# A nanobody against a helical face of a VRR-NUC domain protein

The target is a VRR-NUC domain-containing protein from metagenomic data, and its sequence may represent a single domain.

Target sequence: MKEADLKRTVQEYLDWGQNQGRWLYLRLNAGNFIEVRGNTRRRVMGCQPGTSDFVVITNISTSFIELKSEKGKQSETQKEFQAKVEELGCYYFIIRSIEKLMEVLE

Starting nanobody: QVQLVESGGGLAKPGGSLRLSCVATGTTVKDSPMGWYRQAPGKDRELVAEIFSSGYTHYADSVKGRFTISRDDAKNAVYLQMSDLKSEDTAVYYCNILDLSGSSYSLGRKTYWGQGTRVTVSS

A model of the two together, with the target as the first chain:
């Protein structure tokens, strides 16, 4: 499954769970972006580099979800982000399939 | 207005089969995530099967290998083929759909539910 297909499927699953009261999730956008409006361009700040693709919040846990293709690897900034959130008592999961996501969020 | 109508429930004996249908109006099932859930008396509603927009399917462990979810875009319907039924399968079965057409400022896309169809498995 391509990473884009996985991201779409994961977001559908997270929407379903959120609509049923199982969690709140946020999609996170790392880095800086250029907004283009006609001939106007401006820099828009996203989350810090290395931030995971999603965060899922339940009444007992906060889990950061990093999506990767089968062969994808973490960048150095992603490893640093993981270390920080785990130090603070949050979970961090590298997810390569929807089945694994379902397992860790069950 | 989106509506889902389930049918096909009823009484079955252990080892028997039933086919549940869920027909949508007011939206299309093509490329829509849809699912089947069930609720037995005194228990929480639980996932049975789901089909994602990609066509990928997932099943609860308790029904894996016995039940099959499928989507028929031409009939605007989703089905649950239930085989090798057990008394533990007795419940009201509900279908749902995640409406991808209605993206909004809300934190999620809306889920619609059907009214349910009762399945009873007894000897």
């Amino acid at each position: 499954m391509k990473e884009a297909d996985l991201k779409r499927t994961v977001q559908e699953y997270l929407d379903w769970g959120q609509n049923q009261g199982r969690w709140l999730y946020l999609r996170l956008n790392a880095g800086n972006f250029i907004e283009v409006r006609g001939n106007t361009r401006r820099r828009v700040m996203g989350c810090q580099p290395g931030t995971s693709d999603f965060v899922v919040i339940t009444n007992i846990s906060t889990s950061f979800i990093e999506l990767k293709s089968e062969k994808g690897k973490q960048s150095e900034t992603q490893k640093e982000f993981q270390a920080k959130v785990e130090e603070l008592g949050c979970y961090y999961f590298i997810i390569r399939s929807i089945e694994k996501l379902m397992e860790v969020l069950e | 207005q989106v509506q889902l109508v389930e049918s096909g429930g009823g009484l079955a004996k252990p080892g028997g089969s039933l086919r549940l249908s869920c027909v949508a109006t007011g939206t299309t099932v093509k490329d829509s995530p849809m699912g089947w859930y069930r609720q037995a008396p005194g228990k929480d509603r639980e996932l049975v099967a789901e089909i994602f927009s990609s066509g990928y399917t997932h099943y609860a462990d308790s029904v894996k290998g016995r039940f099959t979810i499928s989507r028929d875009d031409a009939k605007n319907a989703v089905y649950l083929q239930m085989s090798d039924l057990k008394s533990e399968d007795t419940a009201v079965y509900y279908c749902n759909i995640l409406d991808l057409s209605g993206s909004s400022y809300s934190l999620g896309r809306k889920t619609y539910w059907g009214q349910g169809t009762r399945v009873t498995v007894s000897s």

The site is mostly helical. One stretch of the target presents R8, T9, E12, Y13, D15, W16, N19 and Q20, and another adds I98, E99 and M102. The nanobody meets them with all three of its binding loops (CDRs) and part of its framework. Numbering is sequential along each chain and follows no antibody scheme.

However plausible, the structures and binding effects described here are computed predictions, not measurements. Each variant carries nanobody mutations made in the current lead, the best design up to that point.

## 1. Positions 35 and 56

This variant combines G to Y at position 35 in CDR1 with Y to N at position 56 in CDR2. G35 grazes target W16, while Y56 rests against target I98 and E99 and hydrogen-bonds to the latter. If both are introduced, the predicted verdict for binding is severe impairment. The variant cannot be placed reliably on the target. Crowding near W16 or loss of the ring at 56 could be responsible.

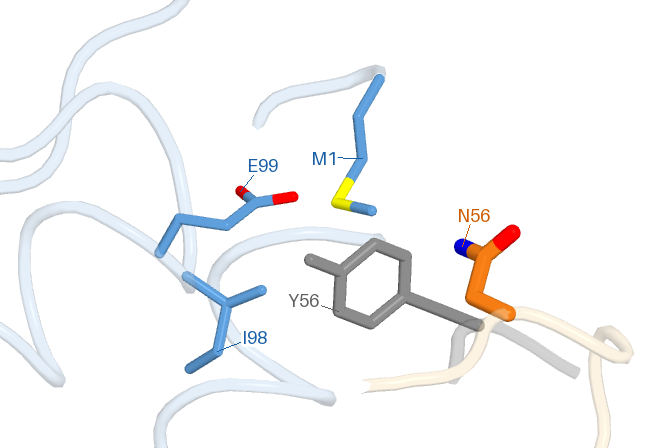
Y to N at position 56, overlaid on the earlier pose near target M1, I98 and E99, with the old side chain gray, the new orange and target residues blue. These views use one predicted model apiece and draw its polar contacts as dashes; the text goes by what most predictions agree on, which may be fewer bonds.

## 2. Position 111

T to M at position 111 replaces a CDR3 threonine that touches and hydrogen-bonds to target N19. Set against the current lead, the variant is predicted to be an inferior binder. Its pose is uncertain, but methionine lacks the hydroxyl and may be too long for this polar spot.

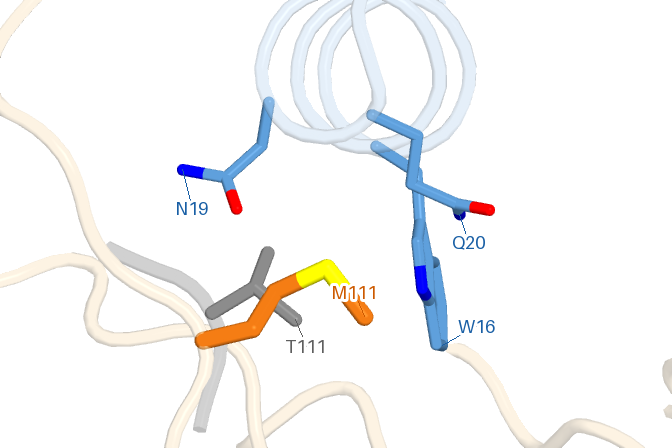
T to M at position 111, with target W16, N19 and Q20.

## 3. Position 53

S53 in CDR2 hydrogen-bonds to target R8 and E12, also engaging E12 through a backbone bond. Upon mutation of S to G at position 53, the complex is expected to form less readily. No dependable structure emerges. Glycine removes the hydroxyl and may also loosen the loop.

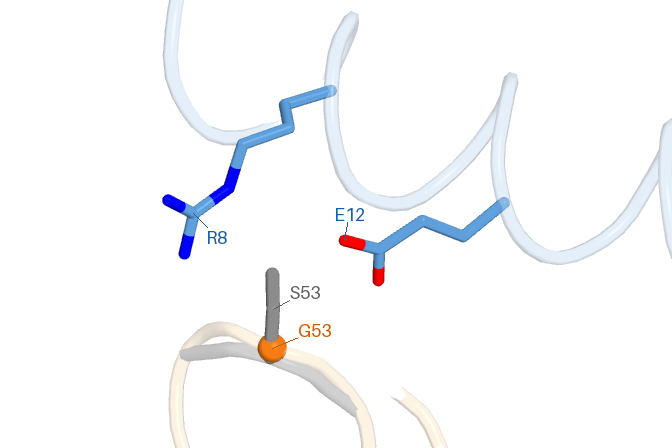
S to G at position 53, with target R8 and E12.

## 4. Positions 53 and 109

S to Y at position 53 accompanies R to H at position 109. The serine bridges target R8 and E12; the CDR3 arginine makes a salt bridge to target D15 and a backbone hydrogen bond to N19. With both introduced, the computed verdict is a large impairment. The binding geometry is unresolved, and either polar network could be disturbed.

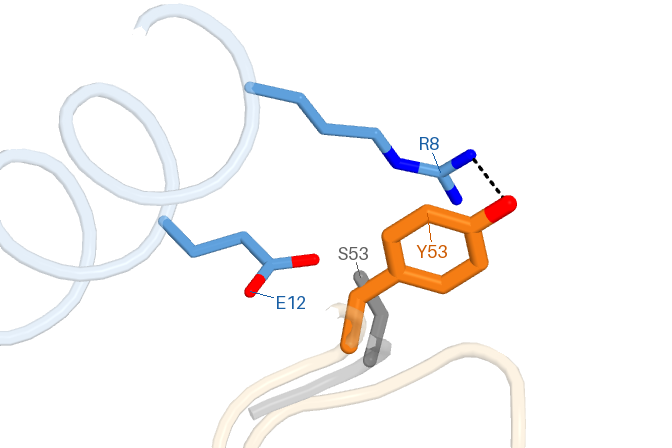
S to Y at position 53, with target R8 and E12.

## 5. Positions 52 and 100

F to V at position 52 is paired with L to H at position 100. F52 in CDR2 lies against target T9, Y13, W16 and M102, whereas L100 in CDR3 only brushes target E12. Compared with the current lead, predicted binding is far inferior, and no trustworthy pose is found. Valine may underfill the space the ring occupies, though the histidine could also contribute.

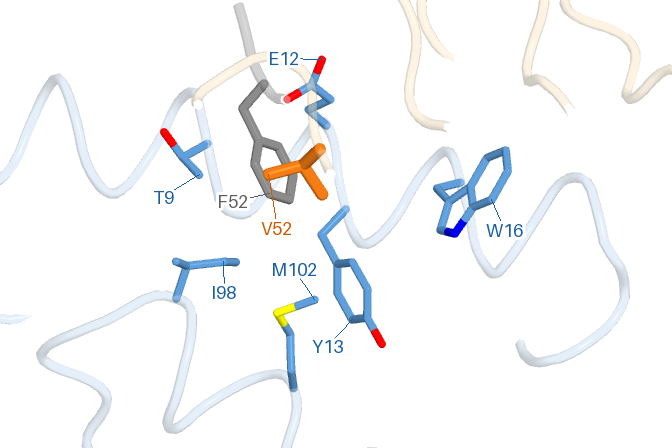
F to V at position 52, with target T9, Y13, W16 and M102.

## 6. Positions 51 and 107

I to L at position 51 comes with L to V at position 107. Both sites are peripheral: I51 in CDR2 skims target W16, and L107 in CDR3 skims target Q18 and L24. Upon these mutations, the complex is predicted to form more readily, and the variant becomes the current lead. L51 still only grazes W16, and V107 makes no persistent contact, so the contacts do not explain the gain.

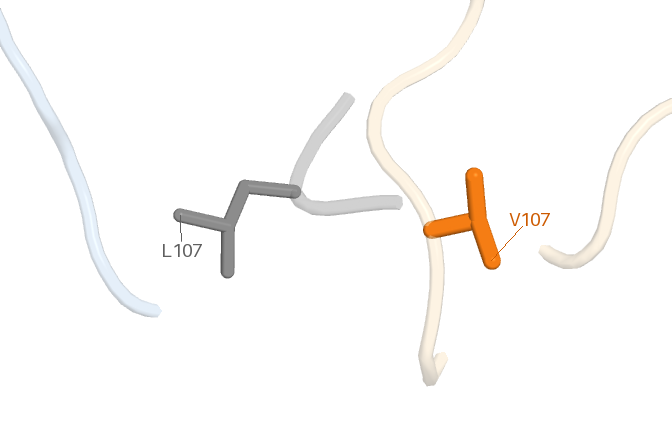
L to V at position 107, with the old binder laid onto the new pose and no target residue near enough to draw.

## 7. Position 52

In the current lead, F52 nestles among target T9, E12, Y13, W16 and M102. If F to Y at position 52 is introduced, the predicted verdict is improvement, and the mutation is carried forward. Tyrosine keeps the same partners, while nearby nanobody S54 gains a hydrogen bond to target T9. The added hydroxyl may suit the polar rim of this patch and settle the loop without sacrificing aromatic packing.

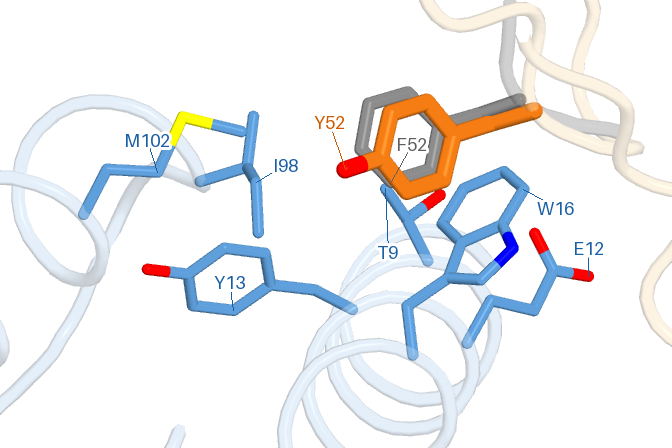
F to Y at position 52, with target T9, E12, Y13, W16 and M102.

## 8. Position 111

T to D at position 111 exchanges the threonine bonded to target N19 for a short acid. The variant is set against the current lead, and its modelled binding proves superior, so it takes over. D111 lies against target W16 and N19 without the former hydrogen bond, and framework W113 loses contact with target Q20. A compact polar residue seems to fit, but these contacts leave the gain largely unexplained.

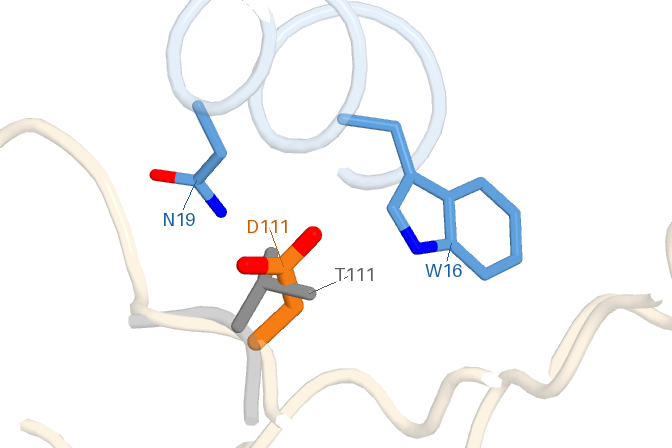
T to D at position 111, with target W16 and N19.

## 9. Positions 52 and 111

Y to F at position 52 is combined with D to F at position 111. Y52 covers the patch around target Y13 and W16, and D111 touches target W16 and N19. Upon these mutations, the complex is expected to form far less readily, and its arrangement is uncertain. The reversion undoes an earlier gain, and a bulky ring at 111 may add a penalty, as methionine does.

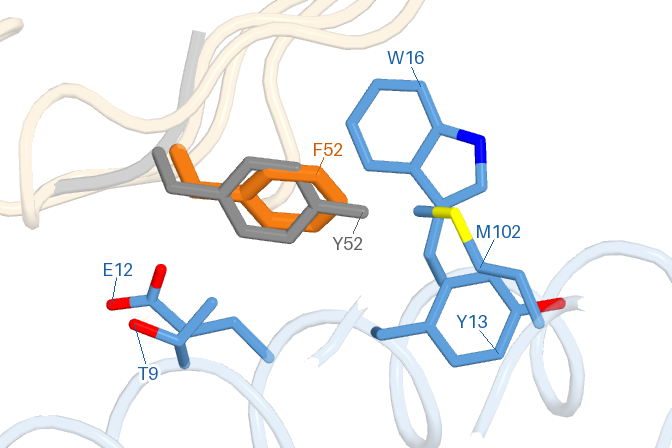
Y to F at position 52, with target T9, E12, Y13, W16 and M102.

## 10. Position 109

Nanobody R109 now lies along target D15, forms a salt bridge with it, and makes backbone hydrogen bonds to D15 and N19. If R to L at position 109 is introduced, the computed verdict is impairment. Leucine retains the D15 packing and the N19 bond, while nanobody D111 parts from target W16. Losing the polar interactions with D15 is the likely cost.

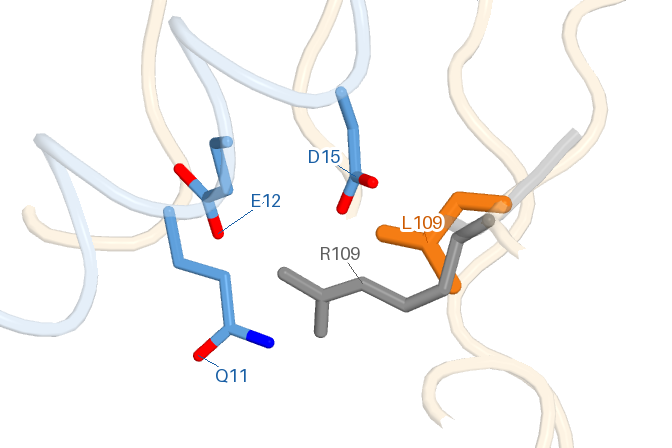
R to L at position 109, with target Q11, E12 and D15.

## 11. Position 98

L to F at position 98 enlarges a CDR3 residue seated against target E12, D15 and W16. Beside the current lead, the variant shows far inferior predicted binding.

The ring touches target D15, W16 and N19, leaving E12. Hydrogen bonds disappear between nanobody Y37 and target Q20, N96 and target W16, and R109 and target D15 (a backbone bond). Y56 gains contact with target T9, and D111 a hydrogen bond to target W16. The larger side chain probably pushes the surrounding interface out of register.

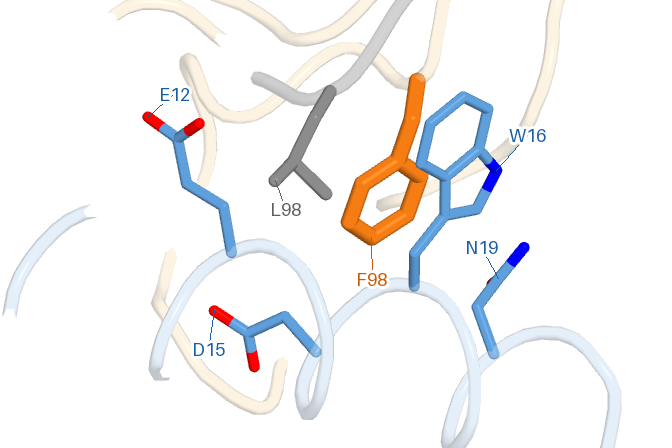
L to F at position 98, with target E12, D15, W16 and N19.

## 12. Positions 107 and 109

V to I at position 107 joins R to Y at position 109. V107 lightly brushes target Q18 and Y25, and R109 pairs with target D15. With these mutations, the modelled complex forms much less readily.

I107 remains marginal, near target Q18 and L24. Y109 keeps the D15 packing and the backbone bond to target N19 but no polar link to D15. Nanobody Y56 and L100 gain contacts with target T9 and E12 respectively, and D111 loses target W16. The resemblance to leucine at 109 suggests a shared cause, although neither mutation is tested alone.

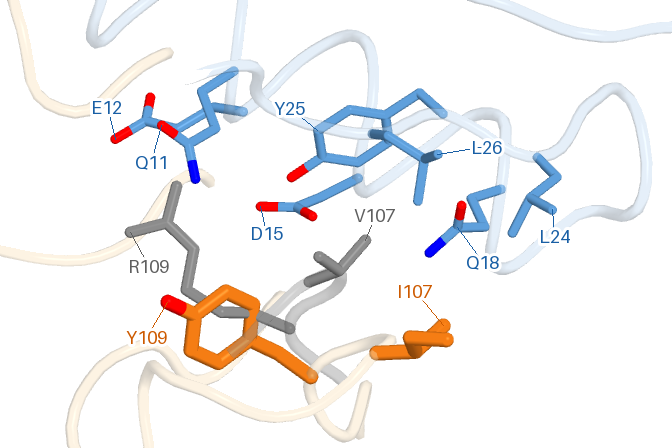
R to Y at position 109 and V to I at position 107, with target D15, Q18, L24 and Y25.

## 13. Position 54

S54 in CDR2 hydrogen-bonds to target T9. If S to V at position 54 is introduced, the predicted verdict is essentially no change, and serine stays. Valine touches target D5 instead, and nanobody D111 loses target W16. The new packing may offset the missing bond, or that bond may contribute little.

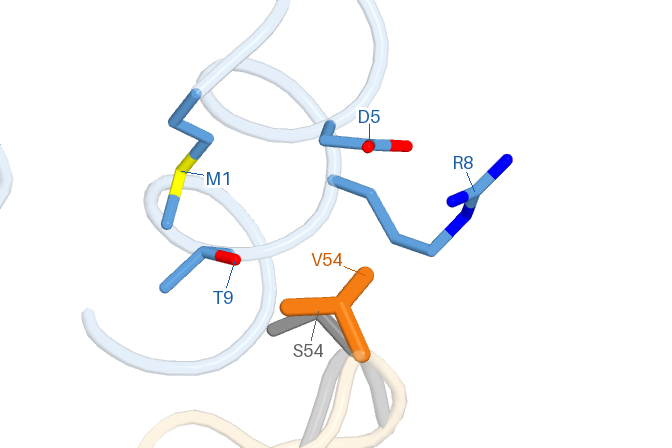
S to V at position 54, with target M1, D5, R8 and T9.

## 14. Position 53

S to F at position 53 removes the hydroxyl linking target R8 and E12. Set against the current lead, the variant is inferior in computed binding. Phenylalanine leans on R8 and preserves the backbone bond to E12, but the side-chain bonds vanish, as does nanobody D111's contact with target W16. Since glycine also fares poorly, the hydroxyl probably matters more than size alone.

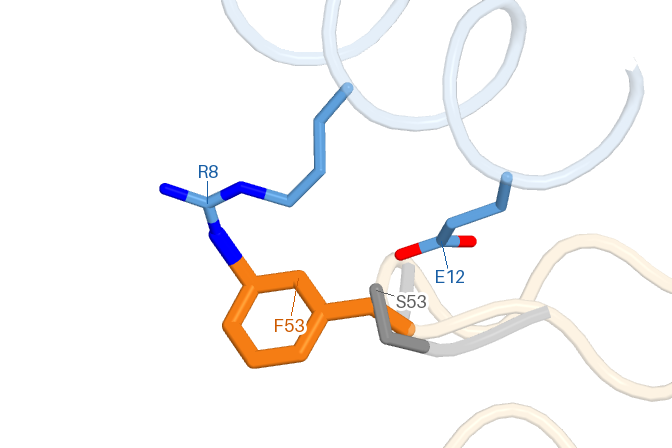
S to F at position 53, with target R8 and E12.

## 15. Position 109

R to H at position 109, now alone, replaces the arginine salt-bridged to target D15. Upon this mutation, the complex is predicted to form about as readily, and arginine is retained.

Histidine hydrogen-bonds to D15 and keeps the packing and backbone bonds, although nanobody D111 again loses target W16. A polar bond to D15 apparently can stand in for the salt bridge. This also casts suspicion on the tyrosine at 53 in variant 4, though that background differs.

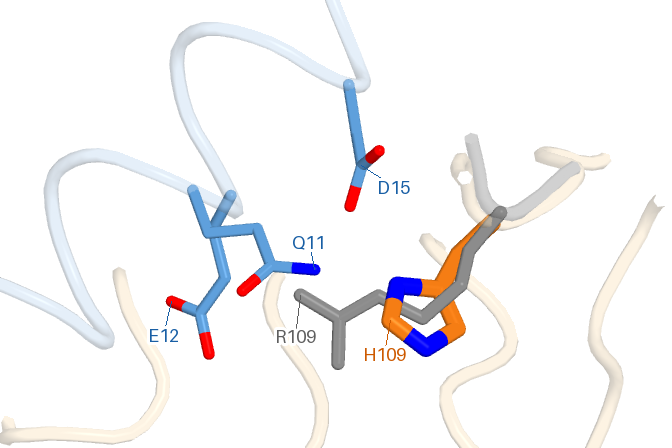
R to H at position 109, with target Q11, E12 and D15.

## 16. Position 111

D to E at position 111 lengthens the acid beside target W16 and N19 by one methylene. If it is introduced, the expected verdict for binding is severe impairment.

Glutamate hydrogen-bonds to target W16, while nanobody N96 loses its own bond to that residue. Nanobody L98 shifts from target E12 toward N19, S53 loses its bond to target R8, and Y56 picks up target T9. The longer side chain may compete for the indole NH and displace the binder.

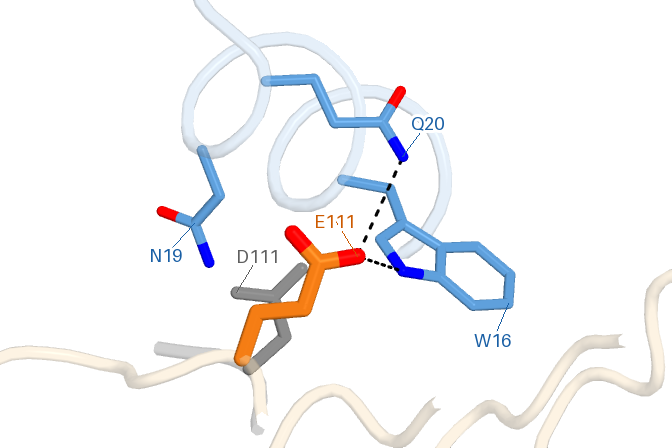
D to E at position 111, with target W16, N19 and Q20.

## 17. Positions 33 and 108

P to T at position 33 is paired with G to V at position 108. P33 in CDR1 sits against target E12 and W16; G108 in CDR3 just reaches target D15, Q18 and Y25. Against the current lead, predicted binding is far inferior, with no reliable placement. Loss of proline's rigidity or crowding by valine could account for it.

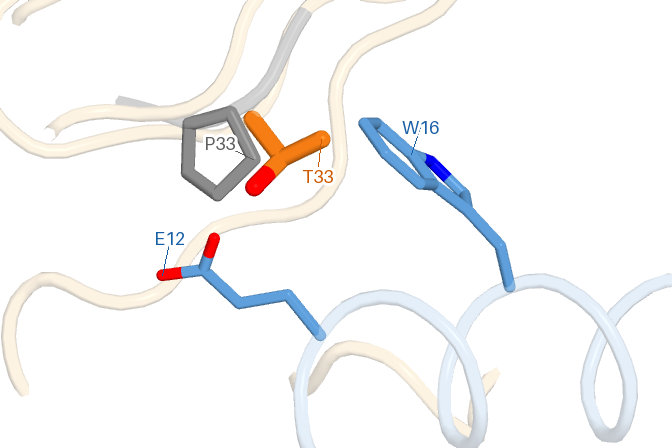
P to T at position 33, overlaid on the earlier pose, with target E12 and W16.

## 18. Position 108

G to A at position 108 adds a methyl group where glycine scarcely meets target D15, Q18 and Y25. Upon this mutation, the modelled complex forms about as readily, and the current lead stands. Alanine makes firmer contact with D15 and Q18, suggesting room for a small group but little reward for it.

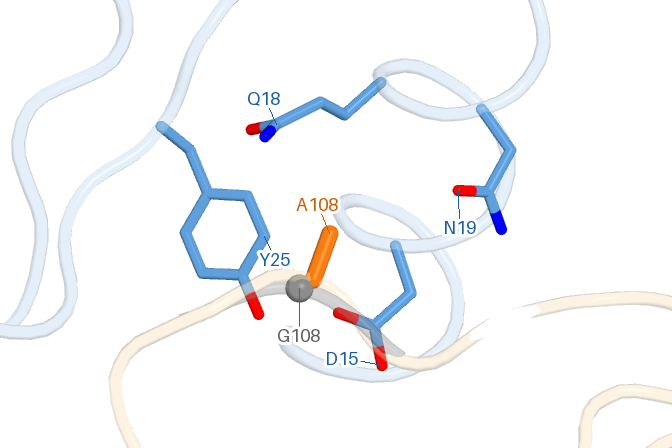
G to A at position 108, with target D15, Q18, N19 and Y25.

## The resulting design and the target's preferences

The best design is variant 8, carrying I to L at position 51, F to Y at position 52, L to V at position 107 and T to D at position 111. Its predicted binding is far better than that of the starting nanobody, and its interface is modelled with moderate confidence.

Final nanobody: QVQLVESGGGLAKPGGSLRLSCVATGTTVKDSPMGWYRQAPGKDRELVAELYSSGYTHYADSVKGRFTISRDDAKNAVYLQMSDLKSEDTAVYYCNILDLSGSSYSVGRKDYWGQGTRVTVSS

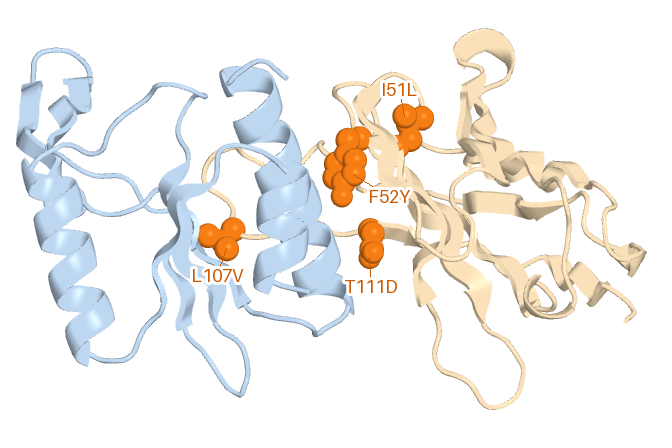
The final complex, with the target pale blue, the nanobody pale orange and the mutated side chains as orange spheres.

The predictions favor a binder that closely surrounds target W16 and satisfies the polar residues on either side. On the nanobody, that means an aromatic ring at 52, preferably tyrosine, leucine at 98, and a short polar residue at 111, with aspartate the best tried. Serine at 53 serves target R8 and E12, and arginine or histidine at 109 serves target D15. Nanobody P33, Y37, E50, Y56, H58 and N96 complete the interface, although none is tested alone.

Nanobody positions 54 and 108 tolerate valine and alanine respectively. The predictions disfavor extra bulk at 98 or 111, replacement of the serine at 53, and side chains at 109 that touch target D15 without bonding to it.